The target is a DUF4325 domain-containing protein from Photobacterium galatheae, possibly just one domain of it: MICFNEPIEITKKFNGLSTREGGAEARKYLLNCLNTENNIIIDLGNINLSPSFADECIGRLVEAIGLDQFRARVKLVNVSVSSRTLLKLVIYQRAKLTS

The starting binder is a nanobody: QVQLVESGGGSVQAGGSLRLSCAASGYTSSLKAMGWFRQAPGKEREGVAALVGRGRSTYYADSVKGRFTVSLDNAKNTVYLQMNSLKPEDTALYYCAAARRSAIIPGDPDEYDYWGQGTQVTVSA

Predicted complex (target, then binder):
């Protein structure tokens, strides 16, 4: 059986990893993937994410689909230590706005 | 309530192999993820390997990819960590952990609800 949950290598697919525009492009791609896949794995490449990219790509993704769907369907891998803290902040803040 | 018991730790020379076991008991049907963490003296606990998405995918820290393999025996409710090509920097107390929900960040200890007591792995130069 072919594995359906191949990681999406965000750092290789998008050039604007430090900008809000790059984050928004990545988010639109991820939303399209969620329209066709039950689950996705996002590979963040162990790089330190900017706050702008993290919020636009992941934070606003949580806002769009809600925390329950995000937790059930989205997994983040290769997350640097500094990015863990940043990502948890943006996920929580956006989840709070949608409750 | 879930209990986790690790075994298989020990001392080995660099280049050697060890296999850790984590036997899960209690209300194990509630578990959505199981994994291995390690903590060296003076360092934070870090994720090593995990089975996530009901076993549909695996997570490995970059430092262990290609050397360590996580696996599950459903019949025994036991998760294994096969550690090959061991290095002195792999020396640590290894913990088994489990979660009732899907882990968004499988290497983040805050995602996990249940923890074993740990088993020591020591790798000599």
């Amino acid at each position: 059986m072919i594995c359906f949950n191949e990681p999406i290598e965000i750092t290789k697919k998008f050039n604007g990893l430090s900008t809000r525009e790059g984050g928004a492009e990545a988010r639109k791609y991820l939303l399209n993937c969620l329209n066709t896949e039950n689950n996705i794995i996002i590979d963040l490449g162990n790089i330190n994410l900017s706050p702008s990219f993290a919020d636009e790509c992941i934070g606003r993704l949580v806002e769009a689909i809600g925390l329950d769907q995000f937790r059930a369907r989205v997994k983040l891998v290769n997350v640097s230590v500094s990015s863990r803290t940043l990502l948890k902040l943006v996920i929580y803040q956006r989840a709070k706005l949608t409750s | 309530q879930v209990q986790l018991v690790e075994s298989g730790g020990g001392s080995v020379q660099a280049g050697g192999s060890l296999r850790l076991s984590c036997a899960a008991s209690g209300y194990t049907s509630s578990l959505k993820a199981m994994g291995w963490f390690r903590q060296a003296p003076g360092k934070e606990r870090e994720g090593v390997a995990a089975l996530v998405g009901r076993g549909r995918s695996t997570y490995y820290a970059d430092s262990v990819k290609g050397r360590f393999t996580v696996s599950l025996d459903n019949a025994k409710n036991t998760v294994y960590l096969q550690m090959n090509s061991l290095k002195p920097e792999d020396t640590a107390l290894y913990y088994c952990a489990a979660a009732r929900r899907s882990a968004i960040i499988p290497g983040d200890p805050d995602e996990y609800d249940y923890w074993g007591q740990g088993t020591q792995v020591t790798v000599s130069a």

Residues are numbered sequentially along each chain, without an antibody numbering scheme. Every structure and outcome here is computed, and no binding has been measured.

The binder rests mainly on its CDR3 loop. Its Ile104 and Ile105 nestle against target Phe70, Arg71, Leu76, Val79 and Arg84, with a backbone hydrogen bond from Ile104 to Leu76. Binder Asp108 and Asp110 form salt bridges with target Lys88, while binder Arg101 lies against target Arg71. From CDR2, Val52 and Tyr59 meet target Lys75 and Val77, and framework Asp62 hydrogen-bonds to target Asn46.

Each mutant makes replacements in the running best, initially this starting binder.

## Mutant 1

Does A103D + P106Y favour binding or disfavour it?

Result: It is predicted to disfavour it. In CDR3, Ala103 and Pro106 both graze target Lys75, and the mutant has no reliable pose. Larger side chains may crowd this strand, though either replacement could be responsible.

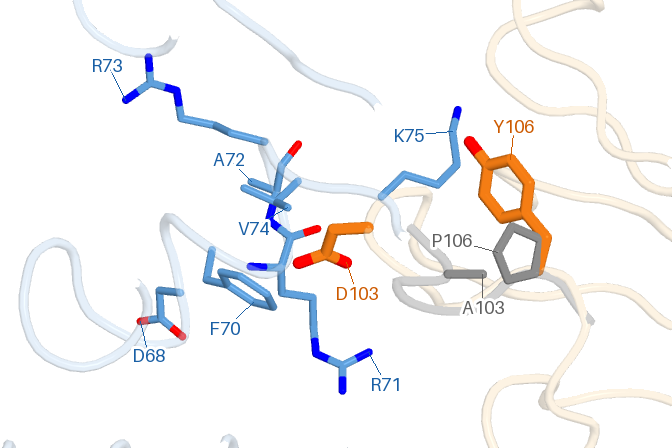
A103D + P106Y overlaid on the earlier pose near target Arg71 and Lys75, with old side chains gray, new ones orange and target residues blue. Here and below, any dashes link polar atoms that lie close in one sampled model; a bond that most other predictions lack is treated as absent in the text.

## Mutant 2

Is the R101Y + S102T version a better binder than the running best?

Result: No, it is predicted to be poorer. Tyrosine removes the like-charge pairing of binder Arg101 with target Arg71, while threonine adds a branch where Ser102 skims target Arg71 and Ala72. No dependable pose emerges, so removing that charge is evidently not enough here.

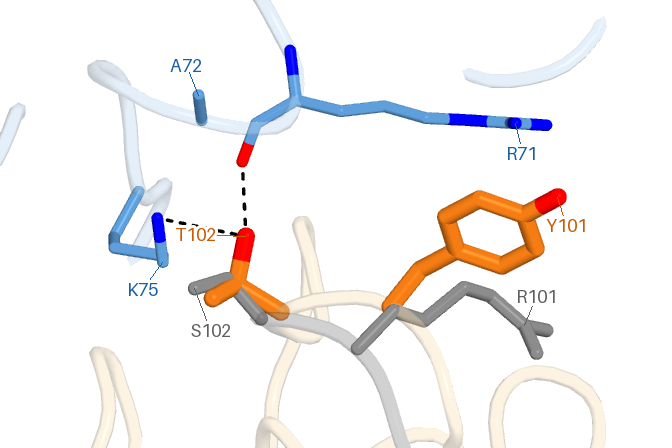
R101Y + S102T beside target Arg71, Ala72 and Lys75.

## Mutant 3

What does P109I + D110W do to binding?

Result: It weakens predicted binding. Binder Pro109 only brushes target Arg84, but Asp110 pairs with target Lys88, a salt bridge tryptophan cannot make. Losing that charge or proline's rigidity could explain why the mutant's placement is uncertain.

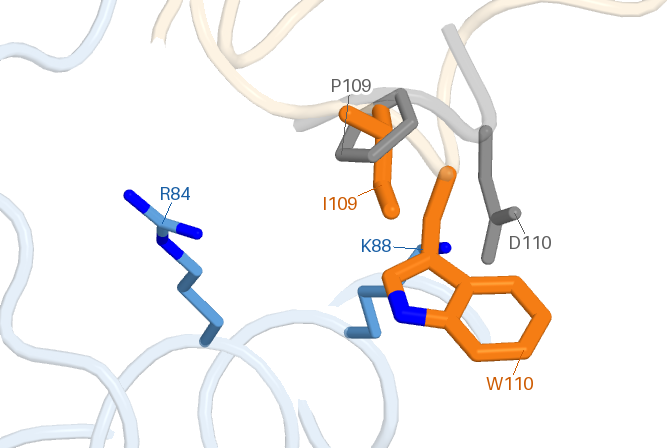
P109I + D110W beside target Arg84 and Lys88.

## Mutant 4

Does R56N + D110T leave binding intact?

Result: No, it impairs modelled binding, leaving no trustworthy pose. Arg56 in CDR2 has no lasting target contact, so suspicion falls on removing the charge that faces target Lys88, although neither replacement is tested alone.

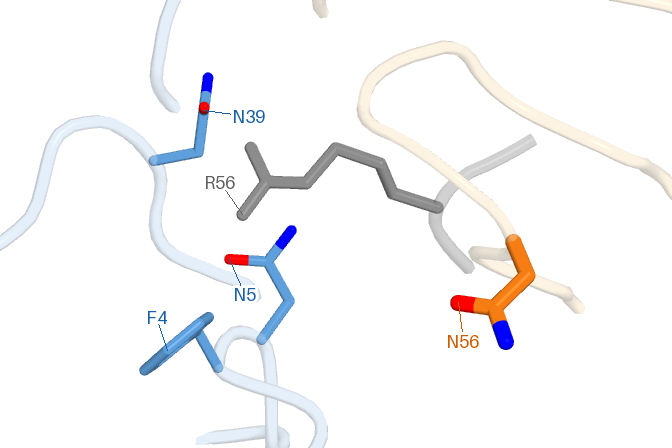
R56N overlaid on the earlier pose near target Phe4, Asn5 and Asn39.

## Mutant 5

Would T58I hurt how this binder sticks to the target?

Result: No, it is expected to help, and it joins the running best. Neither threonine nor isoleucine at this CDR2 position holds a target contact. Binder Ser102 gains a hydrogen bond to target Lys75, but the contacts do not reveal why.

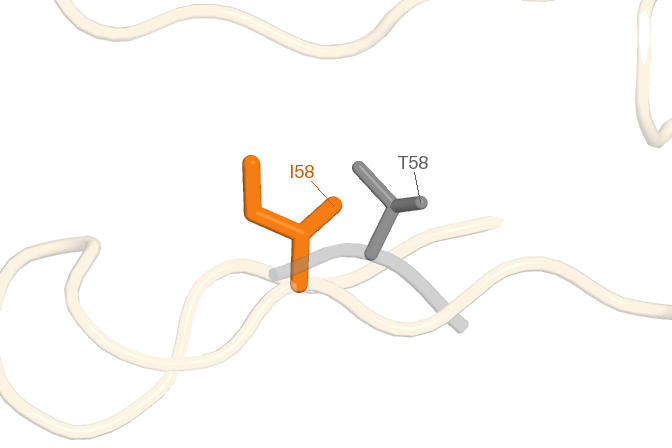
T58I, with no target residue close enough to draw.

## Mutant 6

Does S102M + A103Y favour binding or disfavour it?

Result: The prediction strongly disfavours it. Methionine lacks the hydroxyl of binder Ser102, which now bonds to target Lys75, and tyrosine is much bulkier than Ala103. With no convincing pose, crowding is a plausible but unproven cause.

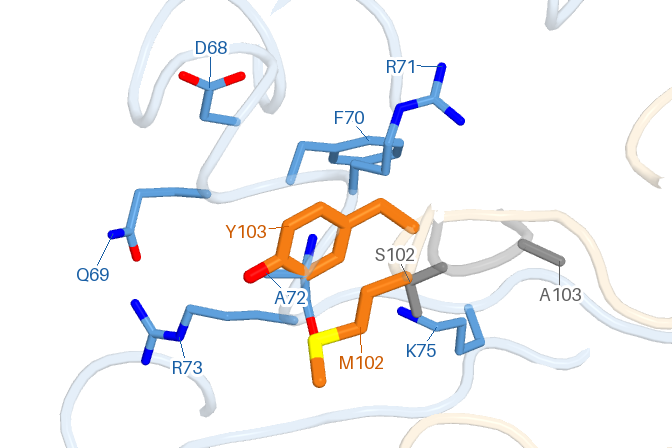
S102M + A103Y overlaid on the earlier pose near target Arg71, Ala72 and Lys75.

## Mutant 7

Is the S102E + G107W version a better binder than the running best?

Result: No, it is predicted to be far poorer, and cannot be placed reliably. Glutamate could in principle pair with target Lys75, but it is longer than serine. Tryptophan, meanwhile, replaces a flexible CDR3 glycine that skims target Arg84. Either may fit badly.

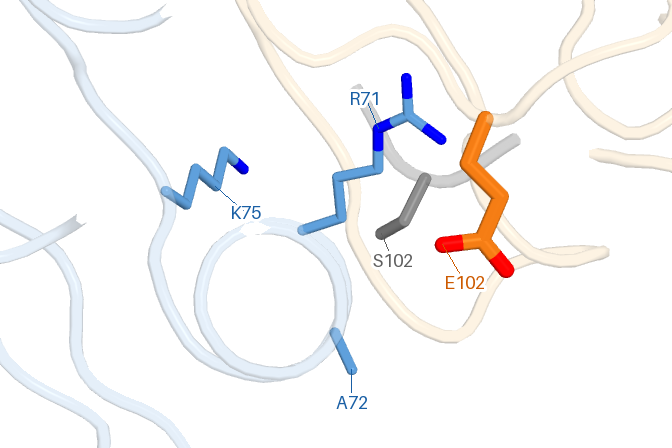
S102E beside target Arg71, Ala72 and Lys75.

## Mutant 8

What does G53D + R101E do to binding?

Result: It strengthens predicted binding, and both replacements carry forward. In CDR2, Asp53 lightly touches target Arg71, Ala72 and Lys75, where glycine had no steady contact. Binder Glu101 only grazes target Arg71 but ends the like-charge pairing. Together they probably suit this positive patch, even though the salt bridge from binder Asp110 to target Lys88 disappears.

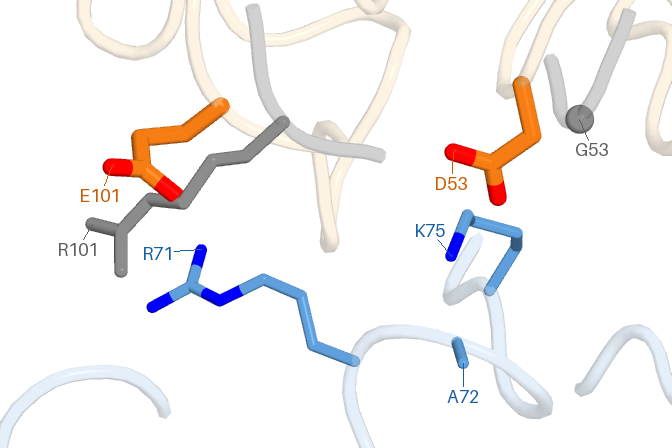
G53D + R101E beside target Arg71, Ala72 and Lys75.

## Mutant 9

Does R56S + D108T leave binding intact?

Result: No, modelled binding suffers badly, and no firm pose remains. Binder Arg56 merely brushes target Asn39, whereas Asp108 now forms salt bridges with both target Arg84 and Lys88. Neutral threonine cannot replace those, making it the likelier cause.

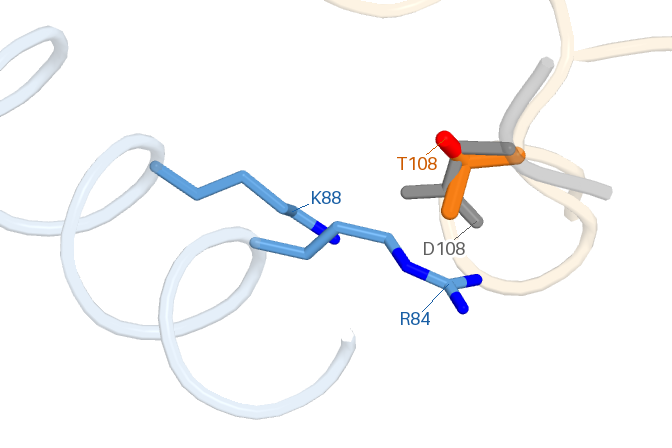
D108T beside target Arg84 and Lys88.

## Mutant 10

Would D53N + Y59K hurt how this binder sticks to the target?

Result: Yes, it is predicted to hurt greatly. Binder Asn53 leans on target Asn39, and Lys59 still meets target Val77. However, hydrogen bonds vanish between binder Asp62 and target Asn78, and between binder Ser102 and the target's Arg71 backbone. Both replacements make the binder more positive, which probably suits this basic surface poorly.

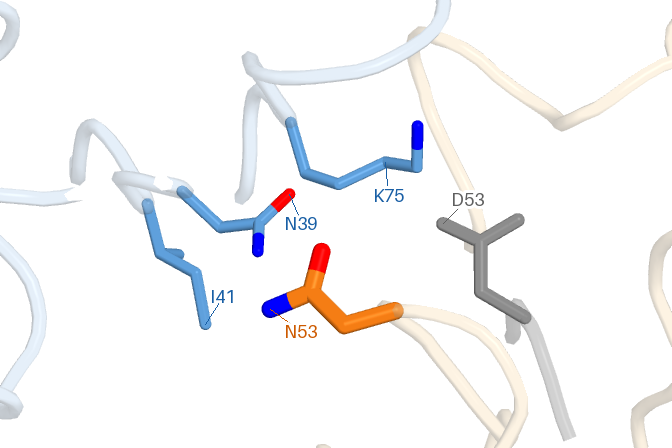
D53N near target Asn39, Ile41 and Lys75, with the old binder overlaid on the new pose.

## Mutant 11

Does S57F + P106V favour binding or disfavour it?

Result: The prediction strongly favours it, and both replacements enter the running best. In CDR2, Ser57 only grazed target Lys75, whereas Phe57 lies against target Asn39, Ile41, Arg73 and Lys75. Binder Val106 keeps proline's contact with target Lys75 and adds a backbone hydrogen bond to Leu76, plausibly because valine has the amide hydrogen that proline lacks.

Binder Ala103 also gains a backbone hydrogen bond to target Lys75, and Asp110 regains its salt bridge, although Asp62 loses its bond to target Asn78. The credit cannot be divided between the replacements.

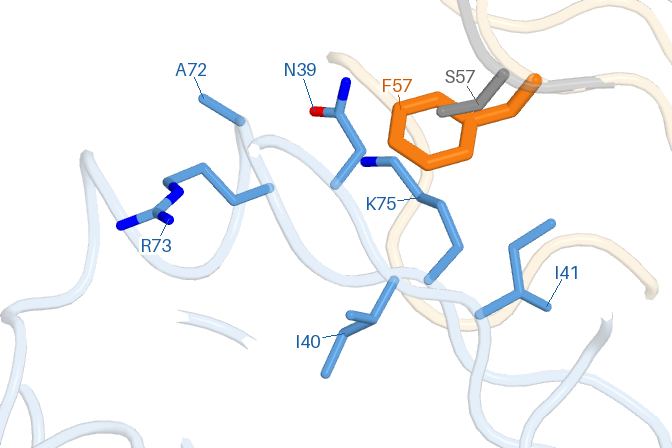
S57F beside target Asn39, Ile41, Arg73 and Lys75.

## Mutant 12

Is the R56S + I105T version a better binder than the running best?

Result: No, it is predicted to be much poorer. Binder Ile105 touches target Leu76, Val79, Arg84 and Lys88, but the smaller, polar threonine keeps only Val79, probably underfilling this hydrophobic site. Binder Ser56 loses arginine's faint contact with target Asn39, and binder Phe57, Ser102 and Ala103 each shed a contact.

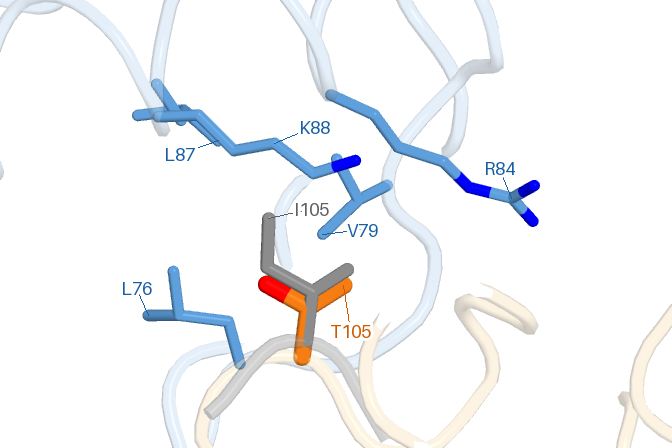
I105T beside target Leu76, Val79, Arg84 and Lys88.

## Mutant 13

What does D53M + P109I do to binding?

Result: It sharply weakens predicted binding. Both positions lose their light target contacts, Asp53 with Ala72 and Lys75, and Pro109 with Arg84. Binder Glu101 settles against target Arg71, but Phe57 leaves target Asn39 and Ser102 stops resting on Arg71. Removing a negative charge near target Lys75 may contribute.

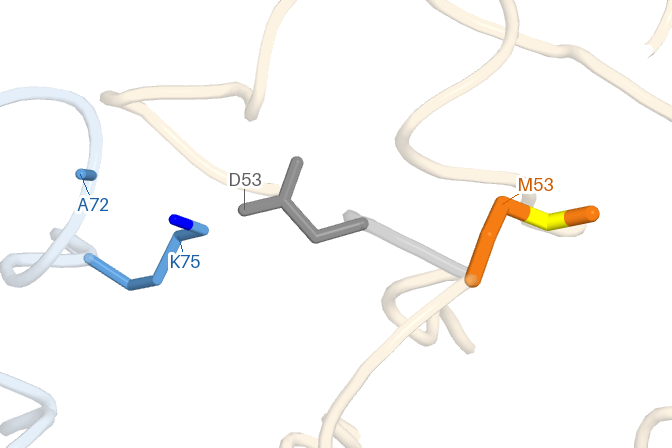
D53M beside target Ala72 and Lys75.

## Mutant 14

Does Y59W + V106N leave binding intact?

Result: No, modelled binding is severely impaired, with no credible pose. Tryptophan enlarges the binder's ring against target Val77, and asparagine puts a polar group where valine rests on target Lys75. Either might disturb the pairing along this strand.

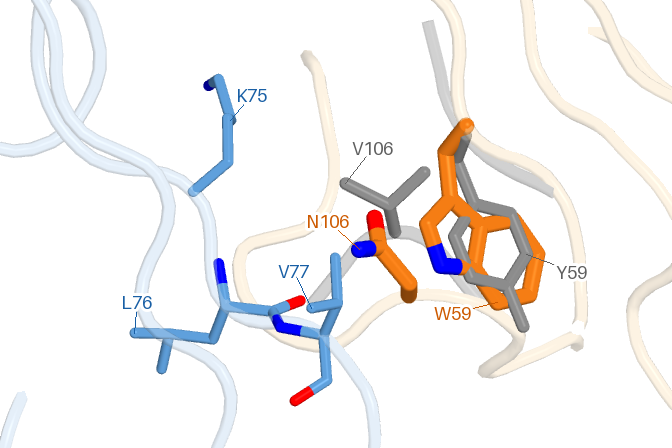
Y59W + V106N overlaid on the earlier pose near target Lys75, Leu76 and Val77.

## Mutant 15

Would P109I alone hurt how this binder sticks to the target?

Result: Yes, it is predicted to hurt. Only a glancing contact with target Arg84 is lost, so proline may matter more for shaping CDR3. The drop is smaller than with D53M + P109I, suggesting that D53M carries its own cost.

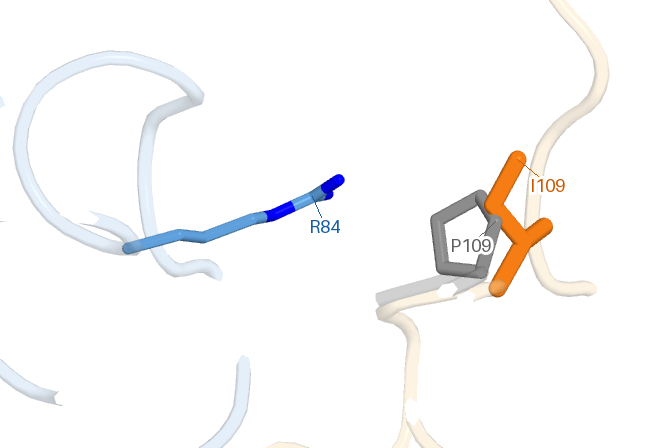
P109I near target Arg84.

## Mutant 16

Does I105W + V106L favour binding or disfavour it?

Result: The prediction heavily disfavours it, and the pose becomes uncertain. Both replacements stay hydrophobic but add bulk where CDR3 already fits against target Lys75, Leu76 and Val79. Size therefore seems to matter as well as chemistry.

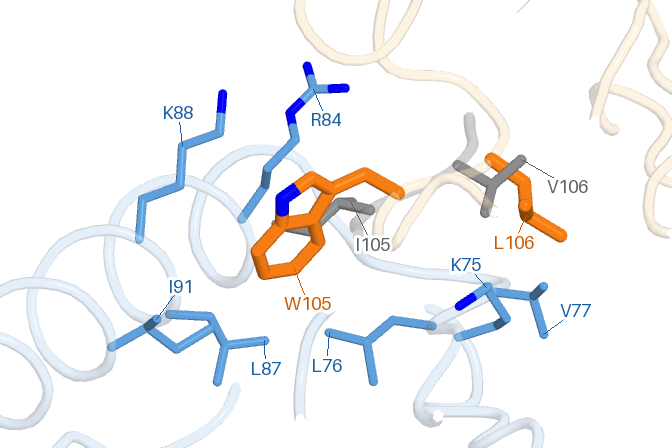
I105W + V106L beside target Lys75, Leu76, Arg84 and Lys88.

## Mutant 17

Is the D53G + F57I version a better binder than the running best?

Result: No, it is predicted to be far poorer. Neither new residue holds a target contact, and binder Ala103 loses its backbone bond to target Lys75. Isoleucine apparently cannot cover the patch that phenylalanine reaches, though the missing aspartate may also count.

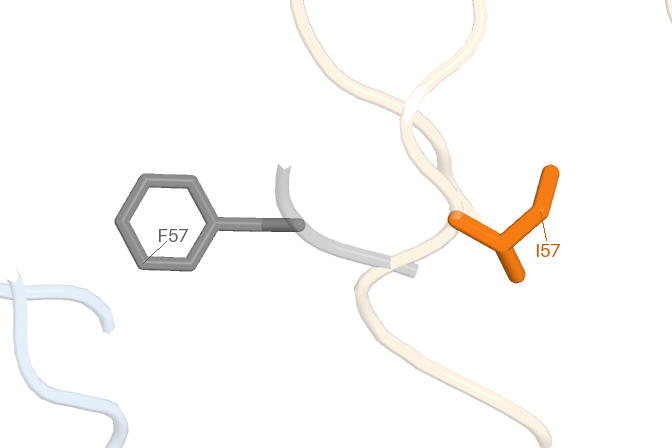
F57I, with the old binder overlaid on the new pose and no target residue close enough to draw.

## Mutant 18

What does I104V do to binding?

Result: It weakens predicted binding. Binder Val104 still meets target Phe70, Arg71 and Leu76 and keeps the backbone bond. Yet binder Ser102 stops resting on target Arg71, and Ala103 loses its bond to target Lys75. One carbon fewer may seat the loop less snugly.

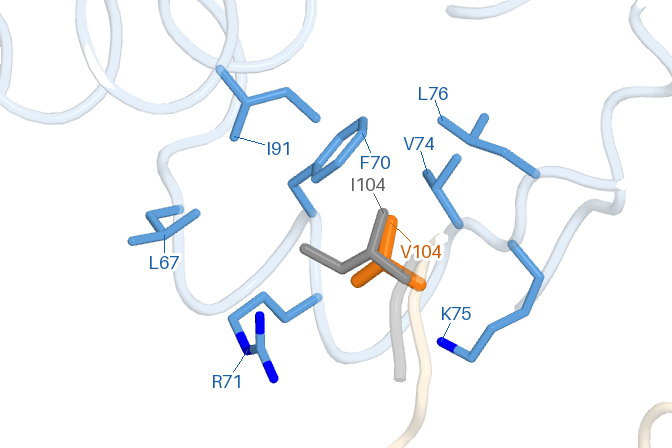
I104V among target Phe70, Arg71, Leu76 and Ile91.

## What this target wants

The best design overall is mutant 11, carrying G53D + S57F + T58I + R101E + P106V. It is predicted to bind far better than the start, with a confidently modelled interface.

Its sequence is: QVQLVESGGGSVQAGGSLRLSCAASGYTSSLKAMGWFRQAPGKEREGVAALVDRGRFIYYADSVKGRFTVSLDNAKNTVYLQMNSLKPEDTALYYCAAARESAIIVGDPDEYDYWGQGTQVTVSA

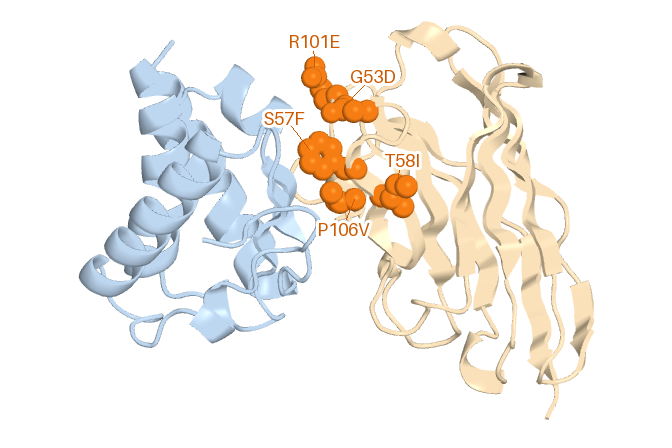
The final complex, with the target pale blue, the binder pale orange and side chains that differ from the start as orange spheres.

The predictions favour a CDR3 that lies along the target's Lys75 to Val77 strand, with backbone hydrogen bonds from binder Ala103, Ile104 and Val106. Isoleucines at binder positions 104 and 105 suit the hydrophobic surface around target Phe70, Leu76 and Val79. In CDR2, aromatic Phe57 covers the patch around target Ile41 and Lys75, and Tyr59 rests on target Val77.

They also favour acidic side chains facing the target's positive charges. In the final model, binder Glu101 forms a salt bridge with target Arg71, Asp108 and Asp110 pair with target Lys88, and Asp53 sits near target Lys75. Small Ser102 hydrogen-bonds to target Arg71 and Lys75, while Ile58 and Pro109 appear to help indirectly.

The predictions argue against enlarging binder positions 102 and 103, resizing the two central isoleucines, replacing Pro109 or removing the acidic groups. Most of these warnings come from paired replacements, so the firmest are those against I104V and P109I, each tested alone.